Researcher: The target is serine acetyltransferase from Kandleria vitulina: MNKYIKSDLMRYYGKYDLLTCIRGYFRNSTFRFQCALRLCQSKGMMKLLGYFLWAINCTKKTIQISRHTKIGYGLFIGYGGLIMINSSAVIGDNCNLSQFVTVGSNHKKAATIGDNVYIGPNVCIVEDVHIGNNVSIGAWMDGG

The starting nanobody, numbered sequentially rather than by an antibody scheme, is: EVQLVESGGGLVQAGGSLRLSCVASGIDIMFMNLAWYRQPPGNERDWVATIEGIHTRYADSVKGRFTVSRDNAKNTLYLQMNSLEPEDTATYYCWDYDNKIWGQGTLVTVSS

Modeller: Every structure and binding outcome we discuss is a computational prediction, not a measurement.

Researcher: Is it true that M30E/M32G would leave binding to the target unaffected?

Modeller: Yes, predicted binding is essentially unaffected, so the starting design remains the current lead. In CDR1, M30 rests against target Y13 and K15, whereas E30 forms salt bridges with target K15 and R23. Position 32 has no lasting contact either way. Binder E52 adds a hydrogen bond to target N28, but the new polar contacts may only offset the lost packing.

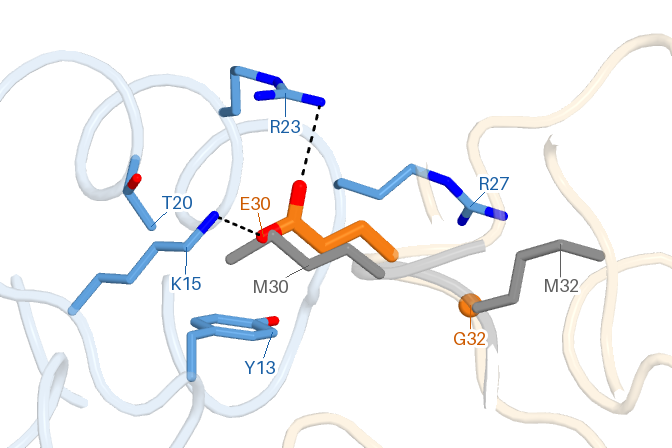
M30E/M32G near target Y13, K15 and R23, with old side chains gray, new ones orange and target residues blue. In every panel, a dashed line is a polar contact in that particular model; the description keeps to bonds found in a majority of the models.

Researcher: How does N33D/Y97Q alter the interaction between binder and target?

Modeller: The predicted interaction is greatly diminished, with no reliable binding mode. N33 in CDR1 and Y97 in CDR3 both lie against target Y79, and the Y97 backbone hydrogen bonds to it. Adding a charge and removing a ring probably suits that aromatic neighbour poorly.

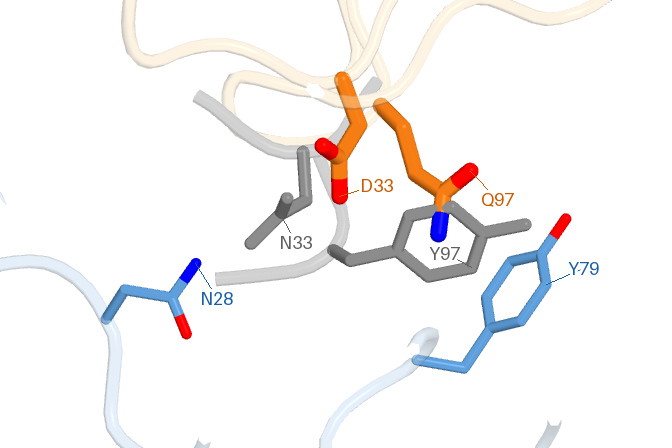
N33D/Y97Q beside target N28 and Y79.

Researcher: How is the thermodynamic favourability of binding affected by F31Q/N33D/I54L/Y97R?

Modeller: It is predicted to fall sharply, and the nanobody cannot be placed with confidence. In the lead, CDR1's F31 nestles among target Y13, T20, R23, G24 and R27, while CDR2's I54 touches target R11 and Y13. Glutamine may be too polar for the F31 pocket, but both residues facing target Y79 change as well.

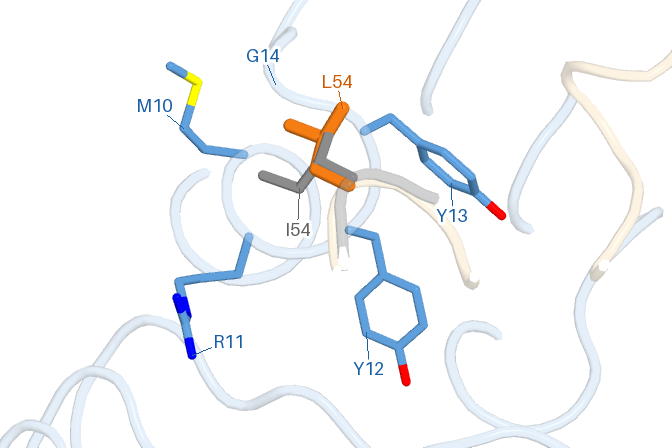
I54L overlaid on the lead's pose, near target R11, Y12 and Y13.

Researcher: Would E52I/D98N leave binding unaffected?

Modeller: No, predicted binding drops steeply, leaving no trustworthy pose. E52 in CDR2 lies along target G78 and Y79 and hydrogen bonds to the Y79 backbone, which an isoleucine side chain cannot do. D98 in CDR3 only grazes target Y79, so I suspect E52I more.

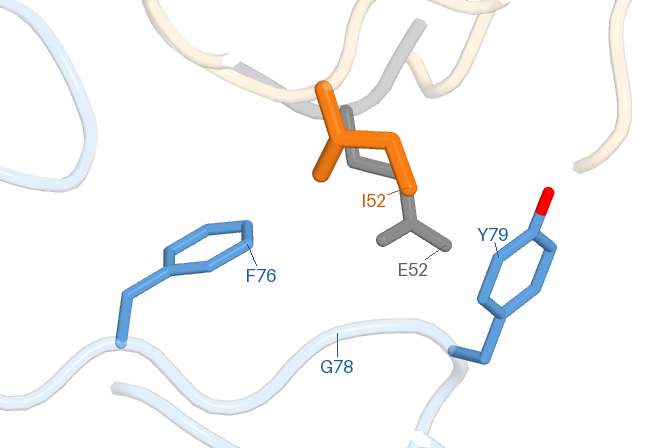
E52I beside target F76, G78 and Y79.

Researcher: What does R57N do to the interaction?

Modeller: The modelled interaction is diminished. R57 in CDR2 brushes target Q99, Y118 and P121, and the shorter asparagine reaches only Y118. Such faint contacts hardly explain the decline.

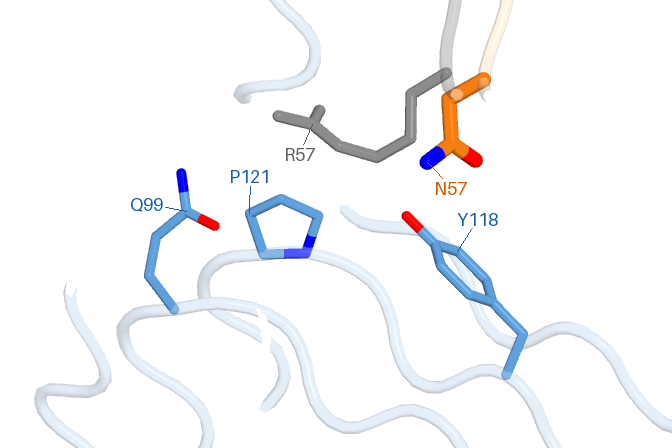
R57N near target Q99, Y118 and P121.

Researcher: How does F31K/D98T affect the favourability of binding?

Modeller: It goes far down in the prediction, with no dependable pose. Lysine would put a positive charge in the F31 pocket, next to target R23 and R27, which is plausibly repulsive. The loss of the binder's negative D98 could contribute too.

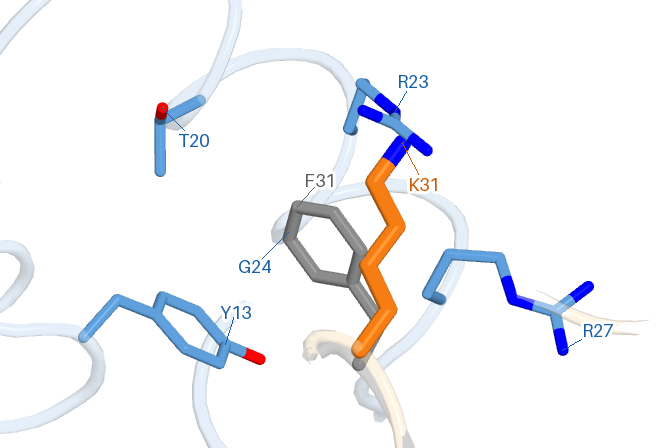
F31K superimposed on the lead's pose, among target Y13, T20, R23 and R27.

Researcher: Is binding unchanged by D28T/F31W/H55L/R57P?

Modeller: No, it is predicted to be much weaker, and no convincing complex forms. CDR1 gives up the salt bridge from D28 to target R23, and tryptophan may crowd the F31 pocket. In CDR2, leucine cannot reproduce the hydrogen bonds from H55 to target N96 and the R11 backbone, while proline constrains the chain. Any of these could be responsible.

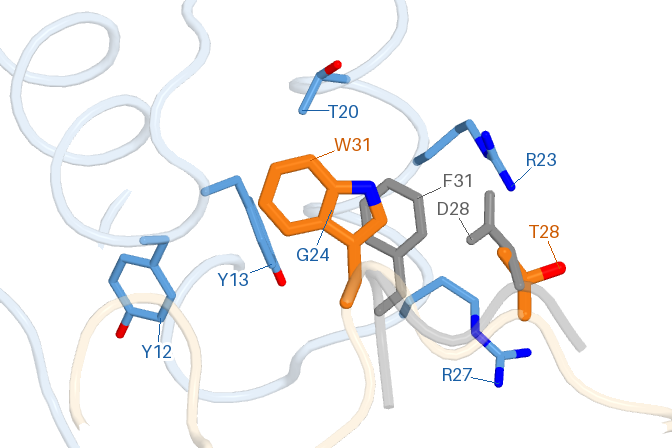
D28T and F31W overlaid on the lead's pose, near target Y13, R23 and R27.

Researcher: How does M30I/E52A alter the interaction?

Modeller: The computed interaction is strongly diminished, and the pose becomes uncertain. Branched isoleucine may fit against target Y13 and K15 less easily than methionine. Alanine also removes the carboxylate of binder E52, the second time that losing it accompanies a large drop.

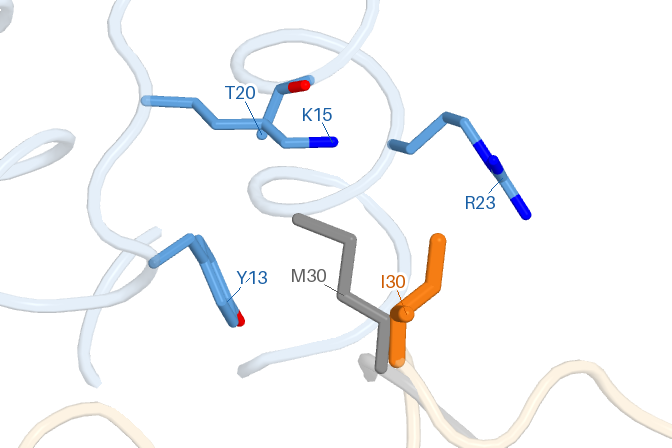
M30I superimposed on the lead's pose, beside target Y13 and K15.

Researcher: What happens to the favourability of binding with N33S/G53S/R57K/D98E?

Modeller: It is predicted to go down. In CDR2, S53 hydrogen bonds to the target Y12 backbone and touches Y12, Y13 and F76, where glycine made only glancing contact. Binder S33 and E98 meet target Y79, and K57 meets target Y118. However, the pose shifts, costing E52 its packing with target Y79 and H55 its bond to target N96. New local contacts need not improve the whole interface.

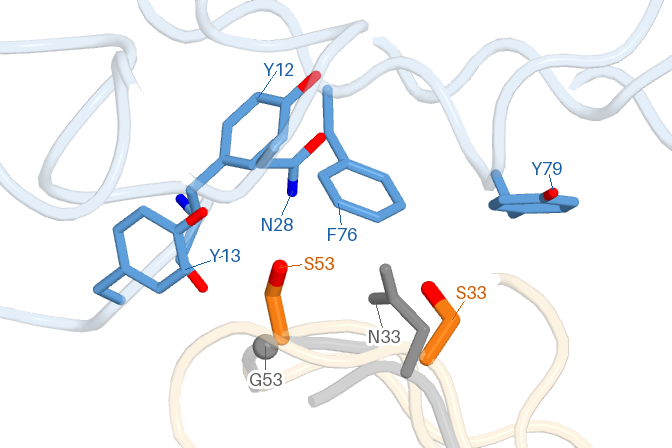
G53S and N33S near target Y12, Y13, F76 and Y79.

Researcher: Would F31W/G53I/R57I/D98K leave binding as it is?

Modeller: No, predicted binding falls heavily, without a credible pose. Binder positions 31 and 53 both grow bulkier beside target Y13, so crowding is plausible. Position 57 also loses its charge and position 98 reverses its own, which leaves the cause unresolved.

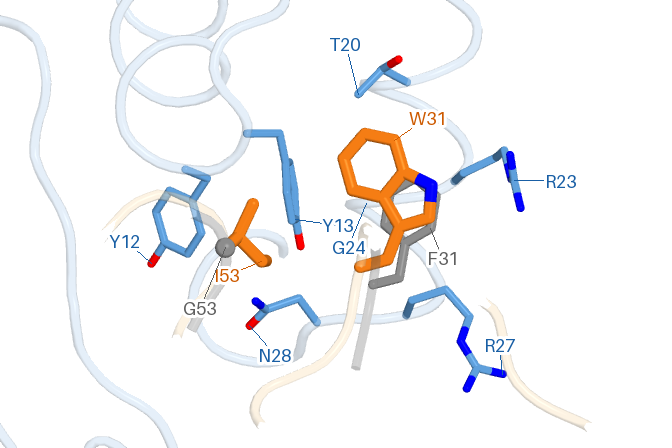
F31W and G53I overlaid on the lead's pose, near target Y12, Y13 and R27.

Researcher: How does N33P/R57N change the interaction?

Modeller: The predicted interaction is greatly enhanced, and this variant becomes the current lead. P33 only skims target N28, Y79 and G80, but the nanobody repositions. N57 now hydrogen bonds to target Y79 and rests against target W140. Binder D28 gains a salt bridge to target R27, and the F31 backbone bonds to target Y13. Some hydrogen bonds go, including H55 to target N96 and Y97 to target Y79. Since R57N alone was unfavourable, the proline seems necessary, perhaps by shaping CDR1, though it may depend on N57 in turn.

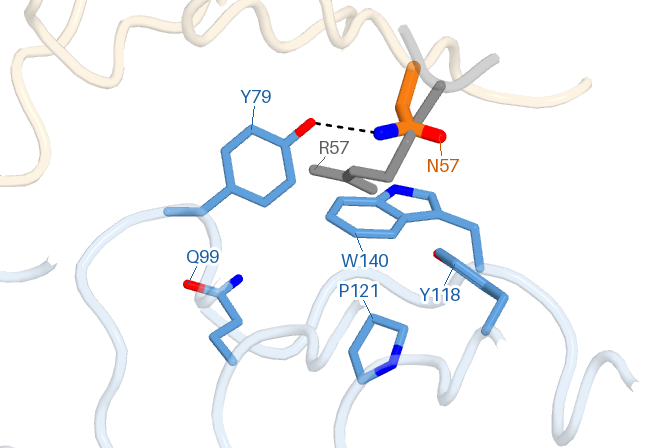
R57N with target Y79, Y118 and W140.

Researcher: From that lead, how does M30F/F31L/N57Y/D98N affect the favourability of binding?

Modeller: It drops a long way in the model, and no pose is reliable. The lead's D98 now hydrogen bonds to target S29, and asparagine may do so less well. Tyrosine could disturb the fit of N57 by target Y79 and W140. The CDR1 substitutions also reshape the contacts with target K15 and the F31 pocket, so none can be singled out.

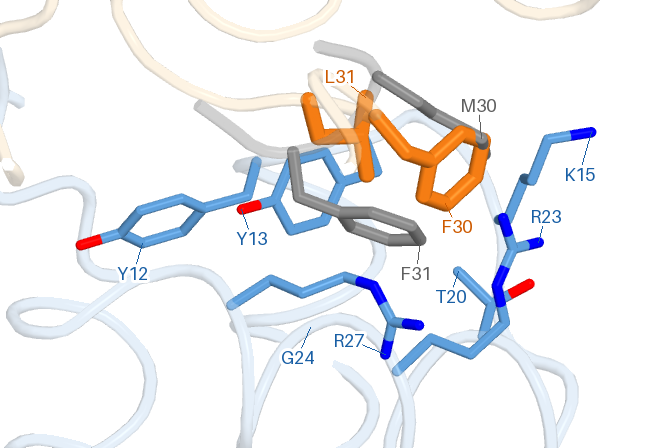
F31L and M30F superimposed on the lead's pose, near target Y13, K15 and R23.

Researcher: Is it true that T50V would leave binding unaffected?

Modeller: No, predicted binding rises, making this the current lead. Both residues at this CDR2 position lie against target Y79. Valine has nearly the shape of threonine, with a methyl replacing the hydroxyl, so it probably offers the ring a better nonpolar surface.

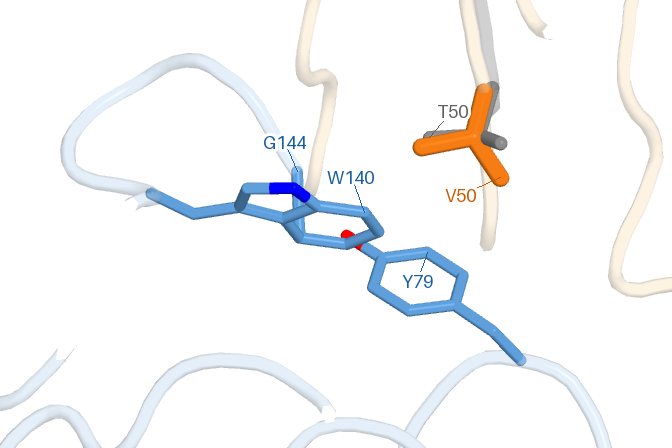
T50V beside target Y79 and W140.

Researcher: How does F31L/G53A/T56I/Y97F alter the interaction?

Modeller: It is predicted to be much diminished, with no settled pose. Leucine shrinks the residue in the F31 pocket, alanine adds a methyl near target Y12 and Y13, and phenylalanine removes a hydroxyl beside target Y79. Binder T56 has no persistent contact. These are modest changes, and the contacts do not reveal which matters.

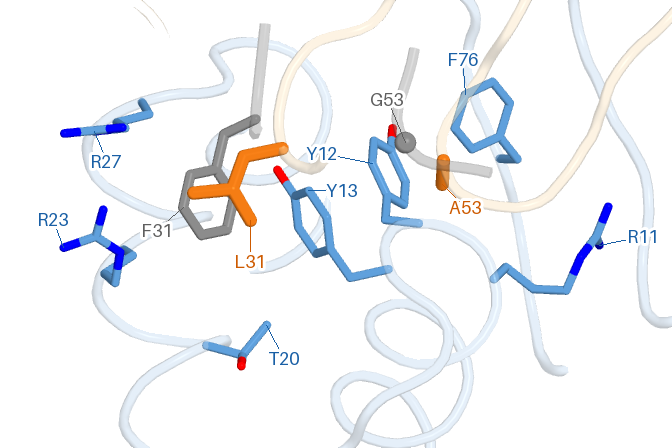
F31L and G53A near target Y12, Y13, R23 and F76.

Researcher: How is the favourability of binding affected by P33N/V50T/E52I/N57R?

Modeller: Predicted favourability falls greatly, and the pose is again unreliable. The variant undoes the substitutions carried so far and removes E52, which in the lead hydrogen bonds to target N28 and the Y79 backbone. It amounts to the starting design plus E52I, so that substitution alone appears enough to unsettle the original pose.

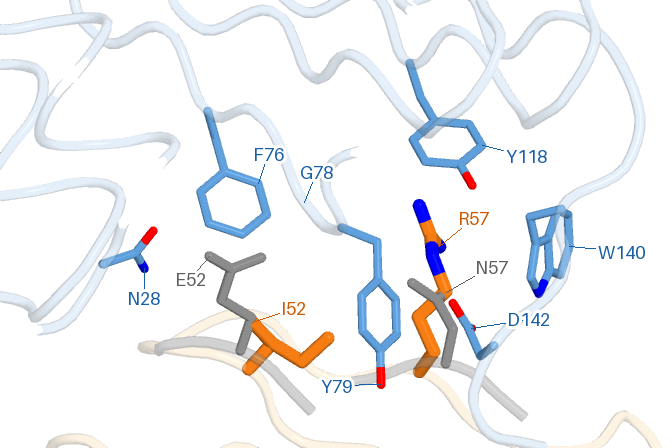
E52I and N57R near target N28, F76, Y79 and W140.

Researcher: Would I27L/M30E/F31L/M32G leave binding unaffected?

Modeller: No, binding is predicted to rise, and this becomes the current lead. In CDR1, E30 forms salt bridges with target K15 and R23, while L31 preserves the pocket contacts and the backbone bonds to target Y13 and N28. L27 and G32 only brush target R27. That arginine trades its salt bridge with binder D28 for ones with D96 and D98, and binder P33 loosens from target Y79.

Better charge pairing may explain the gain, but M30E/M32G was neutral in the starting design, so credit belongs to the combination in this setting. Leucine is evidently acceptable at 31 here, despite appearing in earlier weak variants.

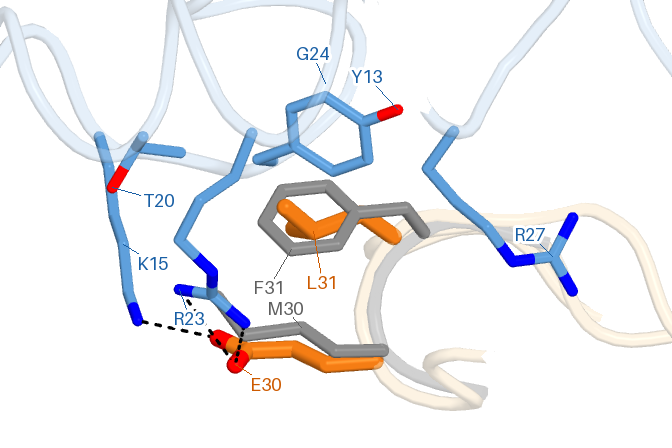
F31L and M30E among target Y13, K15, R23 and R27.

Researcher: What does E52A alone do to the interaction?

Modeller: The modelled interaction is diminished. Alanine still touches target F76 but loses the hydrogen bonds to target N28 and the Y79 backbone. Binder P33 regains contact with target Y79, yet N57 loses its bond to that residue and framework W47 parts from target W140. The glutamate seems to steady its neighbours too.

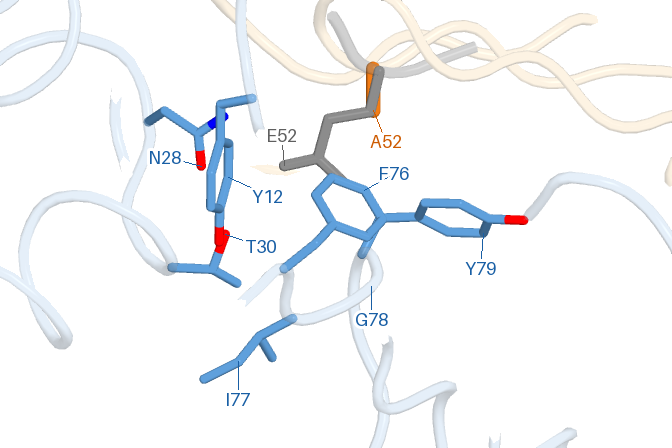
E52A near target N28, F76 and Y79.

Researcher: How does D28Y affect the favourability of binding?

Modeller: It is predicted to go down sharply. Tyrosine keeps the backbone hydrogen bond to target R27, but not the packing against it or the salt bridge to target R23. Farther away, binder V50, E52 and N57 all lose contacts with target Y79, suggesting that the aspartate helps hold the whole nanobody in position.

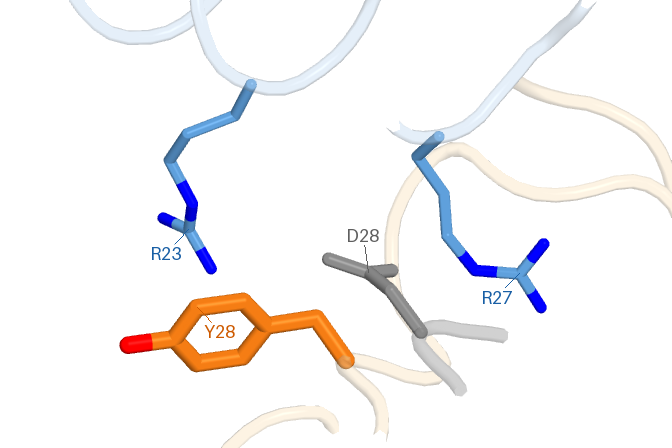
D28Y beside target R23 and R27.

Researcher: Which design comes out best overall?

Modeller: The one carrying I27L/M30E/F31L/M32G/N33P/T50V/R57N, with a confidently modelled interface and far better predicted binding than the start: EVQLVESGGGLVQAGGSLRLSCVASGLDIELGPLAWYRQPPGNERDWVAVIEGIHTNYADSVKGRFTVSRDNAKNTLYLQMNSLEPEDTATYYCWDYDNKIWGQGTLVTVSS

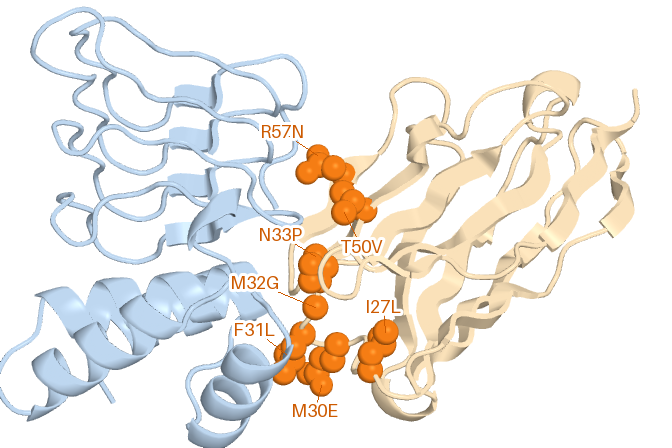
The final complex, with the target pale blue, the binder pale orange and side chains that differ from the start as orange spheres.

Researcher: What does this target want from a binder?

Modeller: The predictions favour acidic side chains facing the target's basic patch: D28 against R23, E30 against K15 and R23, and D96 and D98 against R27. Between them, binder position 31 suits leucine or phenylalanine, filling the pocket formed by target Y13, T20, R23, G24 and R27.

Around target Y79 and W140, they favour nonpolar packing from binder W47, V50 and Y97, with hydrogen bonds from E52 and N57. That asparagine helps when paired with P33. Binder I54 and H55 complete the interface by bonding to the target backbone at Y12 and R11.

The clearest things to avoid are tyrosine in place of D28 and a nonpolar residue in place of E52. Polar, charged or oversized residues at 31, and anything larger than glycine at 53, also look unfavourable, though they appear only alongside other substitutions.